Changing a nanobody against a GyrI-like protein

The target is a GyrI-like domain-containing protein from Halobacillus: MEPQIVQLENVYVIGESRSMTLTKDKTIELWKSFKPKVKMIPERKDEYFYNLSIYPEGFEWNTFACDTCFTRWAAVHVPSNDEPPESMESFTLNGGLFAVFIHKGPARTFVRTLDTIFNEWLPNSLYDLDERPHFERMGPEYRMDDLNAEEEVWIPIK

The starting binder is a nanobody, numbered sequentially along its chain: QVQLQESGGGLVQAGGSLRLSCAASGSLFRLMIFGWYRQAPGKQRELVAVIKDDTTKYADSVKGRFTISRDNAKNTVYLQMDSLRPEDTAVYYCNAVLPYSPRLAYWGQGTQVTVSS

A model of the two together, with the target as the first chain:
Amino acid sequence: MEPQIVQLENVYVIGESRSMTLTKDKTIELWKSFKPKVKMIPERKDEYFYNLSIYPEGFEWNTFACDTCFTRWAAVHVPSNDEPPESMESFTLNGGLFAVFIHKGPARTFVRTLDTIFNEWLPNSLYDLDERPHFERMGPEYRMDDLNAEEEVWIPIK
Amino acid sequence: QVQLQESGGGLVQAGGSLRLSCAASGSLFRLMIFGWYRQAPGKQRELVAVIKDDTTKYADSVKGRFTISRDNAKNTVYLQMDSLRPEDTAVYYCNAVLPYSPRLAYWGQGTQVTVSS
């Protein structure tokens, strides 16, 4: 599996967020709430949807558990996020170098994609993992329940 | 696909010991963070211990009494439970999670531990 190496500028997003855990996953609710509102956003820089996973500062990955709180974002890319619509929020995804992988298929195979990234590709690469957020990027036709869905997996590297 | 199977539960007298085992099947044992959780009747499930590589963390209620460990050759995680108390009575669940892009958690079916007075 070979990634595309991308130098990304800061990505300004407008969207909605929810605090959740793996045992109380609110991802479907979040996207059902946000997706109909996208037309209220006057200008988008691209046609992609962004699924972000944000952890508290200083979070130690080795202690992650099913009841660990994280913030998930459903968002779109905009030229400026200074004034989001009333029901929405702003986030700035810091730019830098990313390795971009394509995941194809159902959720059960996502674990193999991560295994390839973190146990095969990253250790044999010239890069180290960076602390910036991991995210997935989906095209306009993406559906979460589609067994043939494709999503980009963006891994921050340095 | 990760599948988890717990064993080693049972009835034990207060002050006794049990060792729980969690056999993991699948190719991704090394990537996962493994943990033990427990749920007493009428209570919310609570974390007992987690392990990733050589790093461990315990709930305060079990520190010094319980030890989590793993055997990578056997794809198995253990919970050694010493100095057991009646309040340790619960169903114990093995768990595995992927911390990067969190979307998957795997659970065993649970094993009952009963500590009698």
């Amino acid at each position: 599996m070979e990634p595309q190496i991308v130098q990304l500028e800061n990505v300004y997003v407008i969207g909605e967020s929810r605090s959740m855990t793996l045992t109380k996953d609110k991802t479907i609710e979040l996207w059902k709430s946000f997706k109909p509102k996208v037309k209220m956003i006057p200008e988008r820089k691209d046609e992609y949807f962004y699924n972000l996973s944000i952890y508290p500062e200083g979070f130690e990955w080795n202690t992650f558990a099913c009841d660990t709180c994280f913030t998930r974002w459903a968002a779109v890319h905009v030229p400026s996020n200074d004034e989001p619509p009333e029901s929405m929020e702003s986030f700035t995804l810091n730019g830098g170098l990313f390795a971009v992988f394509i995941h194809k298929g159902p959720a059960r195979t996502f674990v193999r994609t991560l295994d390839t990234i973190f146990n095969e590709w990253l250790p044999n690469s010239l890069y180290d993992l960076d602390e910036r957020p991991h995210f997935e990027r989906m095209g306009p036709e993406y559906r979460m329940d589609d067994l043939n869905a494709e999503e980009e997996v963006w891994i921050p590297i340095k | 696909q990760v599948q988890l199977q717990e064993s080693g539960g049972g009835l034990v007298q207060a002050g006794g010991s049990l060792r729980l085992s969690c056999a993991a099947s699948g190719s991704l044992f090394r990537l996962m963070i493994f943990g033990w959780y427990r749920q007493a009747p009428g209570k919310q499930r609570e974390l007992v211990a987690v392990i990733k590589d050589d790093t461990t963390k315990y709930a305060d209620s079990v520190k010094g009494r319980f030890t989590i460990s793993r055997d990578n050759a056997k794809n198995t995680v253990y919970l050694q439970m010493d100095s057991l108390r009646p309040e340790d009575t619960a169903v114990y669940y093995c768990n595995a999670v992927l911390p990067y892009s969190p979307r998957l958690a795997y659970w065993g079916q649970g094993t009952q531990v009963t500590v009698s007075s």

Every structure here, and every gain, loss or tie in binding, is a computed estimate rather than a measurement.

1. Q: How does glutamate in place of the binder's Met32, in CDR1, affect the bound state? A: It is predicted to be destabilised relative to the template, meaning the best design so far. Met32 has no consistent contact with the target, yet the mutant cannot be placed reliably. The contacts do not explain this, and the starting sequence remains the template.

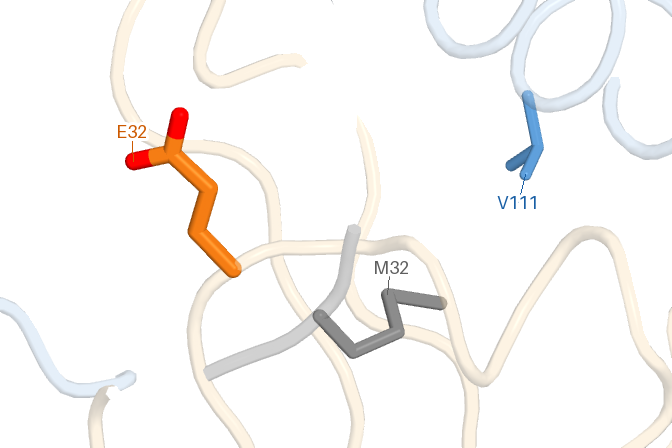
Glutamate in place of Met32 near the target's Val111, with the old side chain gray, the new one orange and target residues blue. In every panel, a dashed line is a polar contact in that particular model; the description keeps to bonds found in a majority of the models.

2. Q: How would serine in place of Thr55, in CDR2, alter engagement with the target? A: Predicted engagement weakens, so threonine stays. Thr55 rests against the target's Asn62, whereas the mutant's position is uncertain. Serine keeps the hydroxyl but lacks the methyl group, which may support this contact or the loop's shape.

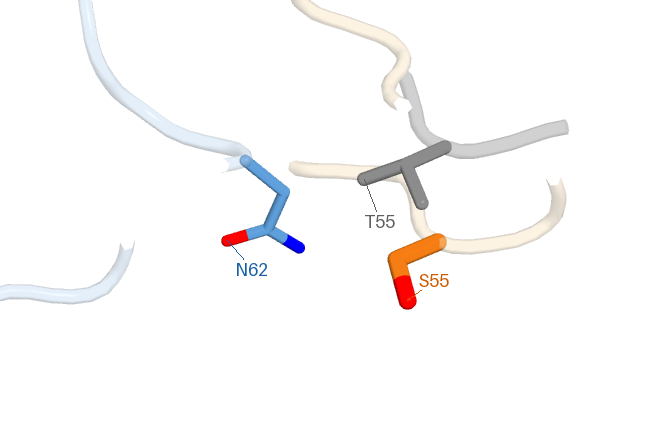
Serine in place of Thr55, with the target's Asn62.

3. Q: Does combining threonine in place of Lys57 (CDR2), proline in place of Arg103 and valine in place of Ala105 (both CDR3) sacrifice binding strength? A: Yes, predicted strength falls, and the template stands. On the target, Lys57 meets Thr63, Ala105 grazes Leu22 and Cys66, and Arg103 lies against Phe110 while forming salt bridges with Glu136 and Glu151. The mutant has no dependable placement. Proline cannot make those bridges, a plausible cost, though no change is isolated.

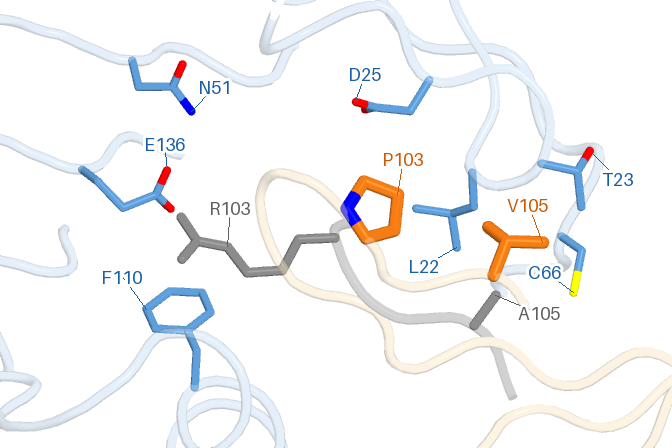
Proline in place of Arg103 and valine in place of Ala105, with target residues including Leu22, Cys66, Phe110 and Glu136.

4. Q: What is the binding outcome of asparagine in place of Leu31, in CDR1? A: Predicted binding improves, and this mutant becomes the template. Leu31 leans on the target's Phe118; Asn31 instead hydrogen-bonds to Asp115 and touches Asn119. An amide seems to suit this polar stretch of helix. Elsewhere, the binder's Gln44 gains a hydrogen bond to the target's Lys24, while Pro99 loses its backbone bond to the target's Tyr55.

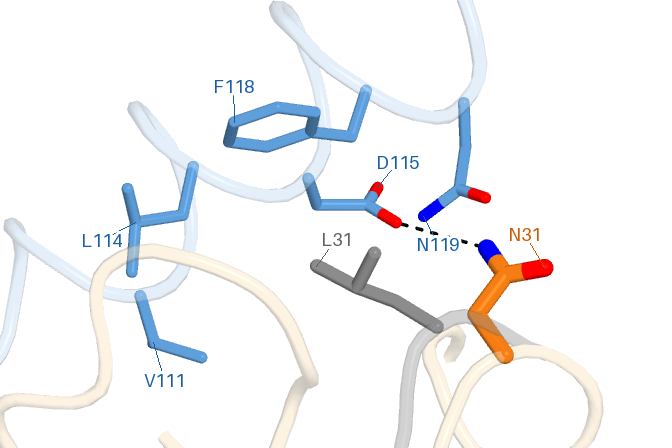
Asparagine in place of Leu31, with target residues including Asp115, Phe118 and Asn119.

5. Q: How do asparagine in place of Thr55, asparagine in place of Val97 and leucine in place of Tyr100 affect the bound state? A: It is predicted to be greatly destabilised, so none is kept. Thr55 now only brushes the target's Asn62, but in CDR3 Val97 meets the target's Phe64, and Tyr100 its Trp61, Phe118 and Leu129. No convincing complex emerges. Losing hydrophobic surface against these aromatic rings may contribute.

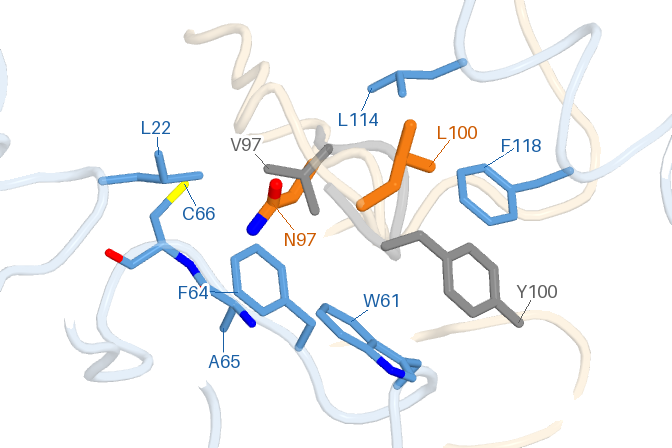
Leucine in place of Tyr100 and asparagine in place of Val97, laid onto the template's pose, with target residues including Trp61, Phe64 and Phe118.

6. Q: How would threonine in place of Leu28 (CDR1), asparagine in place of Lys57 and tyrosine in place of Val97 alter engagement? A: Predicted engagement weakens sharply, and the template holds. Leu28 covers the target's Val111 and Asp115, Lys57 its Thr63, and Val97 its Phe64. The mutant's placement is unreliable. Position 97 may need a compact hydrophobic residue, but both its replacements come with other changes.

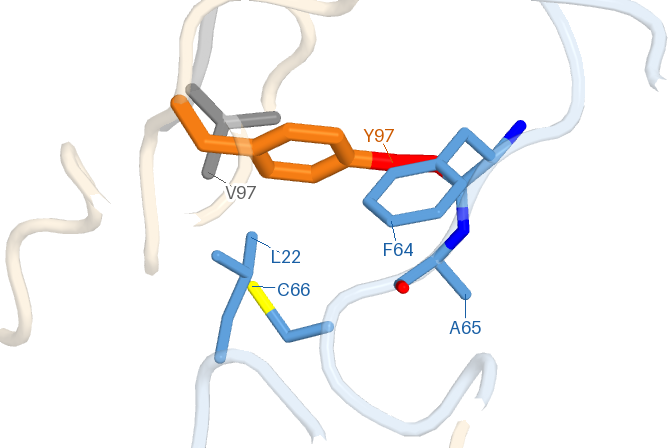
Tyrosine in place of Val97, with the target's Leu22, Phe64, Ala65 and Cys66.

7. Q: Do aspartate in place of Lys52 (CDR2), aspartate in place of Lys57 and lysine in place of Pro99 (CDR3) sacrifice binding strength? A: Yes, a large loss is predicted, and the mutant is dropped. The original residues touch the target's Asn62, Thr63 and Trp61, respectively; the new contacts cannot be trusted. Short acids may fail to reach this loop as the lysines do, although blame cannot be apportioned.

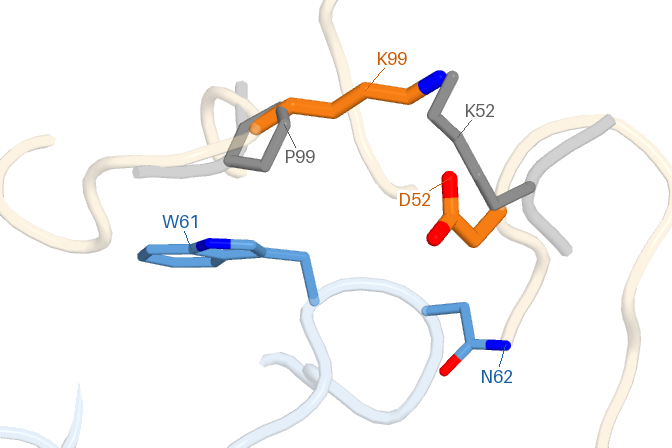
Lysine in place of Pro99 and aspartate in place of Lys52, with the target's Trp61 and Asn62.

8. Q: What is the binding outcome of glutamine in place of Lys52, histidine in place of Lys57 and tyrosine in place of Ala105? A: Predicted binding is severely impaired, with no clear docking position, so the template stays. Both lysines facing the target's Asn62 and Thr63 are again removed, this time without adding acids. A bulky ring may also fit poorly where Ala105 skims the target's Leu22 and Cys66.

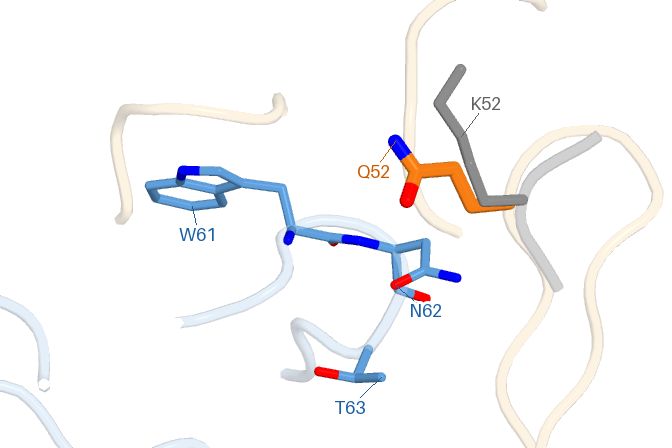
Glutamine in place of Lys52, with the target's Trp61, Asn62 and Thr63.

9. Q: How do aspartate in place of Tyr100, glutamate in place of Ser101 and leucine in place of Tyr106, all in CDR3, affect the bound state? A: It is predicted to be strongly destabilised, and the changes are discarded. Tyr100 lies against the target's Trp61, Phe118 and Leu129, Ser101 hydrogen-bonds to its His134, and Tyr106 touches its Val111. The mutant's pose is unresolved. Acids probably suit these hydrophobic surroundings poorly, especially near the target's Glu136.

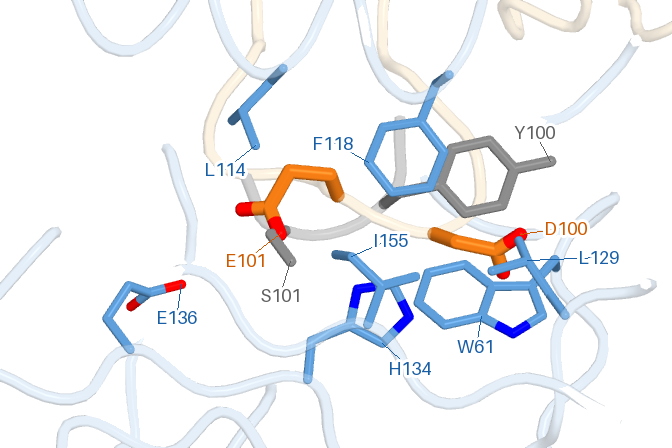
Aspartate in place of Tyr100 and glutamate in place of Ser101, with target residues including Trp61, Phe118, His134 and Glu136.

10. Q: How would aspartate in place of Asn95, at the base of CDR3, alter engagement? A: Predicted engagement is much weaker, so asparagine stays. Asn95 makes only glancing contact with the target's Cys66, yet the mutant has no credible placement. So light a contact explains little; the charge may be unwelcome in a sheltered position.

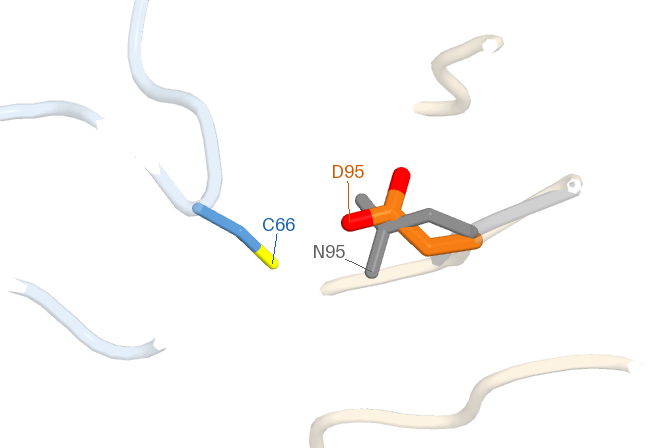
Aspartate in place of Asn95, laid onto the template's pose, with the target's Cys66.

11. Q: Does aspartate in place of Leu104, in CDR3, sacrifice binding strength? A: No, predicted strength improves greatly, and this mutant becomes the template. Leu104 grazes the target's Leu22, Ala107 and Arg108; Asp104 only grazes Leu22 and Ala107, with no salt bridge to Arg108. The binder's Val97 and Pro102 gain contact with Leu22, while Tyr106 loosens from the target's Val111. These shifts hardly account for the gain. Perhaps a little-buried position favors a water-loving residue.

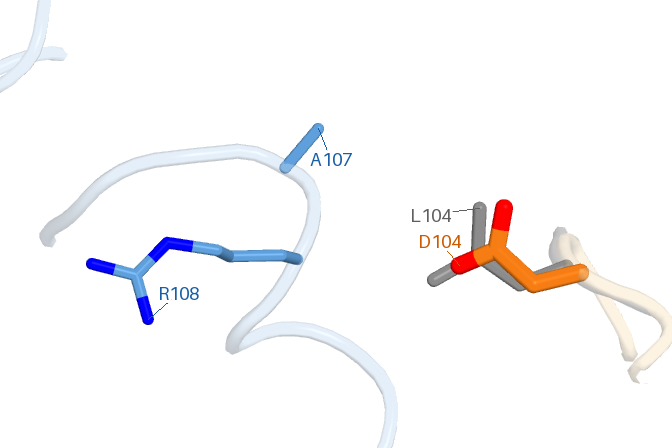
Aspartate in place of Leu104, with the target's Ala107 and Arg108.

12. Q: What is the binding outcome of valine in place of Ile33, in CDR1? A: Predicted binding is badly impaired, so isoleucine stays. Ile33 sits against the target's Asn62 and Phe64, while the shorter valine scarcely reaches Phe64. The binder's Leu47, Val50 and Lys52 also lose their hold on that loop, despite some gains in CDR3. Isoleucine's extra carbon may help seat this whole face.

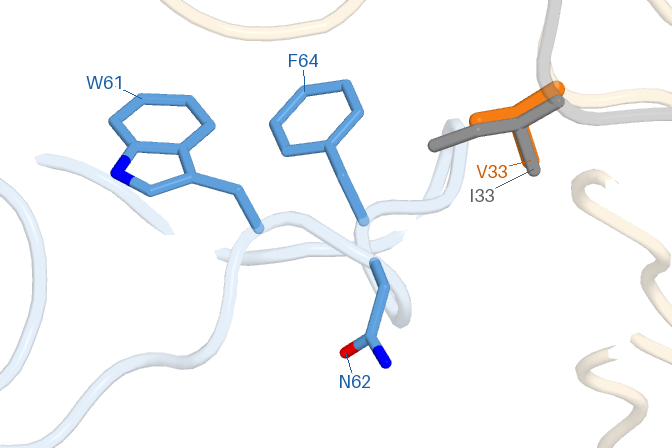
Valine in place of Ile33, with the target's Trp61, Asn62 and Phe64.

13. Q: How does leucine in place of Arg103 affect the bound state? A: It is predicted to be heavily destabilised, and arginine is retained. The mutant cannot be positioned with confidence. Leucine might cover the target's Phe110 but, like proline, cannot pair with its Glu136 and Glu151. This isolated change suggests that the long, positive side chain matters.

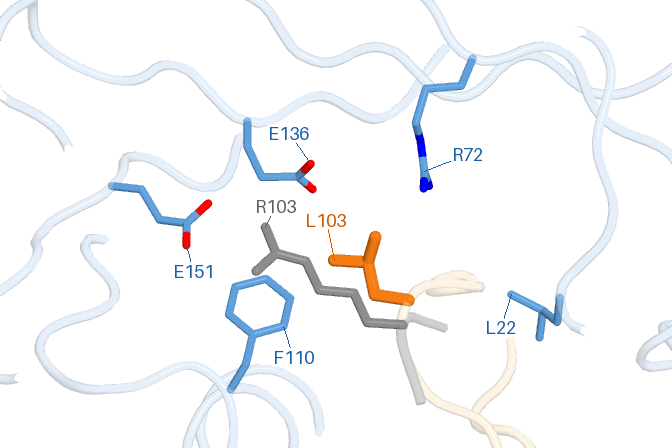
Leucine in place of Arg103, with target residues including Phe110, Glu136 and Glu151.

14. Q: How would threonine in place of Lys52 alter engagement? A: Predicted engagement drops steeply, leaving the template in place. Both side chains touch the target's Asn62, so that contact is no explanation. However, the binder's Leu47 and Val50 lose the target's Ala65 and Thr63, and Asn31 switches its hydrogen bond from Asp115 to Asn119. Lysine may help set how the nanobody sits.

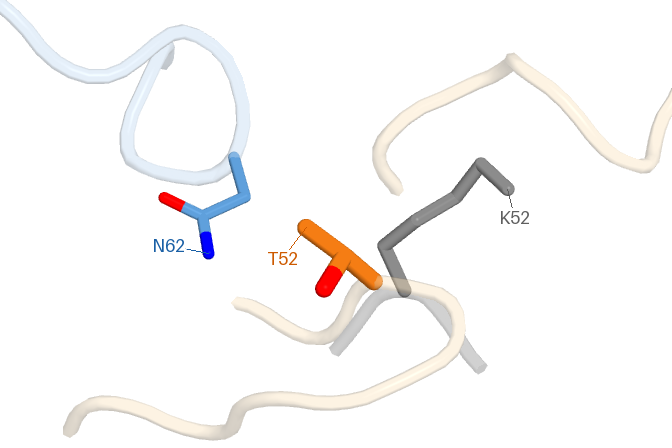
Threonine in place of Lys52, with the target's Asn62.

15. Q: Does phenylalanine in place of Tyr106 sacrifice binding strength? A: No, predicted strength is about the same, and the template keeps tyrosine. Phe106 rests on the target's Val111, which Tyr106 now only brushes. The closer contact brings no clear benefit, and the hydroxyl seems dispensable in this template.

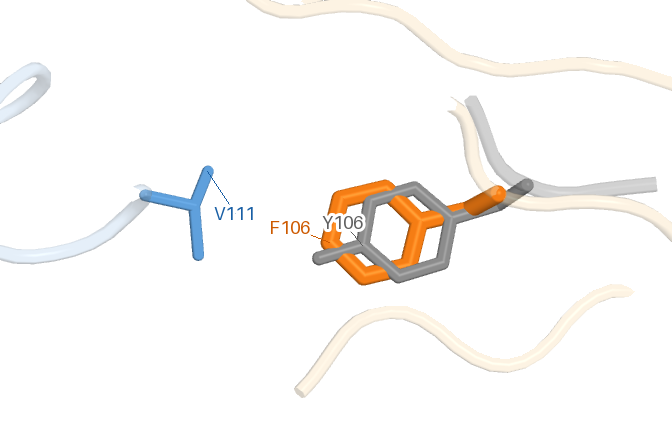
Phenylalanine in place of Tyr106, with the target's Val111.

16. Q: What is the binding outcome of tyrosine in place of Leu98, lysine in place of Pro99 and tryptophan in place of Ser101, all in CDR3? A: Predicted binding improves, and all are adopted. Tyr98 keeps leucine's contacts with the target's Val111, Leu114 and Asp115, adding Phe118 and a hydrogen bond to Asp115. Trp101, like serine, hydrogen-bonds to the target's His134, but also nestles among Phe110, Leu114, Phe118, Glu136, Val153 and Ile155. Lys99 gives up proline's contact with the target's Trp61 and finds no lasting partner. The rings plausibly fill a largely hydrophobic hollow, though no change can be credited alone.

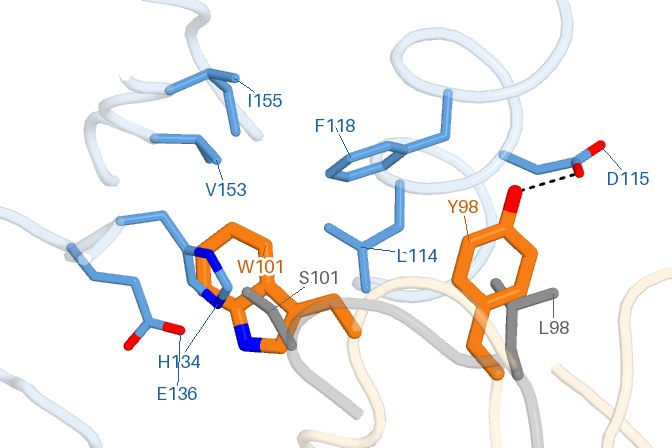
Tryptophan in place of Ser101 and tyrosine in place of Leu98, with target residues including Asp115, Phe118, His134 and Val153.

This mutant is the best overall, carrying Asn31, Tyr98, Lys99, Trp101 and Asp104. It has a confidently modelled interface and is predicted to bind far better than the start: QVQLQESGGGLVQAGGSLRLSCAASGSLFRNMIFGWYRQAPGKQRELVAVIKDDTTKYADSVKGRFTISRDNAKNTVYLQMDSLRPEDTAVYYCNAVYKYWPRDAYWGQGTQVTVSS

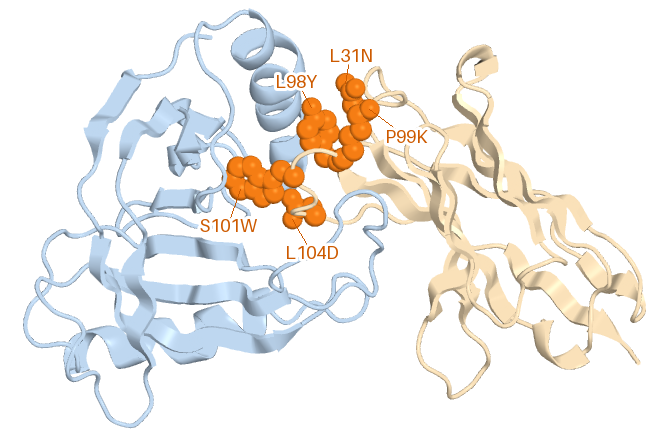
The final complex, with the target pale blue, the binder pale orange and the side chains that differ from the start as orange spheres.

The predictions favor a binder whose CDR3 carries much of the interface. Aromatic residues at 98, 100 and 101 gather around the target's Phe118, with Tyr98 and Trp101 pairing broad packing with a hydrogen bond. Position 103 wants arginine for the target's Glu136 and Glu151, and position 31 favors asparagine beside its Asp115. Aspartate beats leucine at the lightly engaged position 104, while either tyrosine or phenylalanine serves at 106.

The target's loop from Trp61 to Asp67 is best met by the binder's Ile33, Lys52 and Val97, supported by framework residues Tyr37, Leu47 and Trp107. The predictions argue against shortening the side chains at 33, 52 or 55, removing the charge at 103, or placing acids at 32 or 95, even though those last positions make little contact. Replacing Lys57, Val97 or Tyr100 also looks risky, although that evidence comes only from combined changes.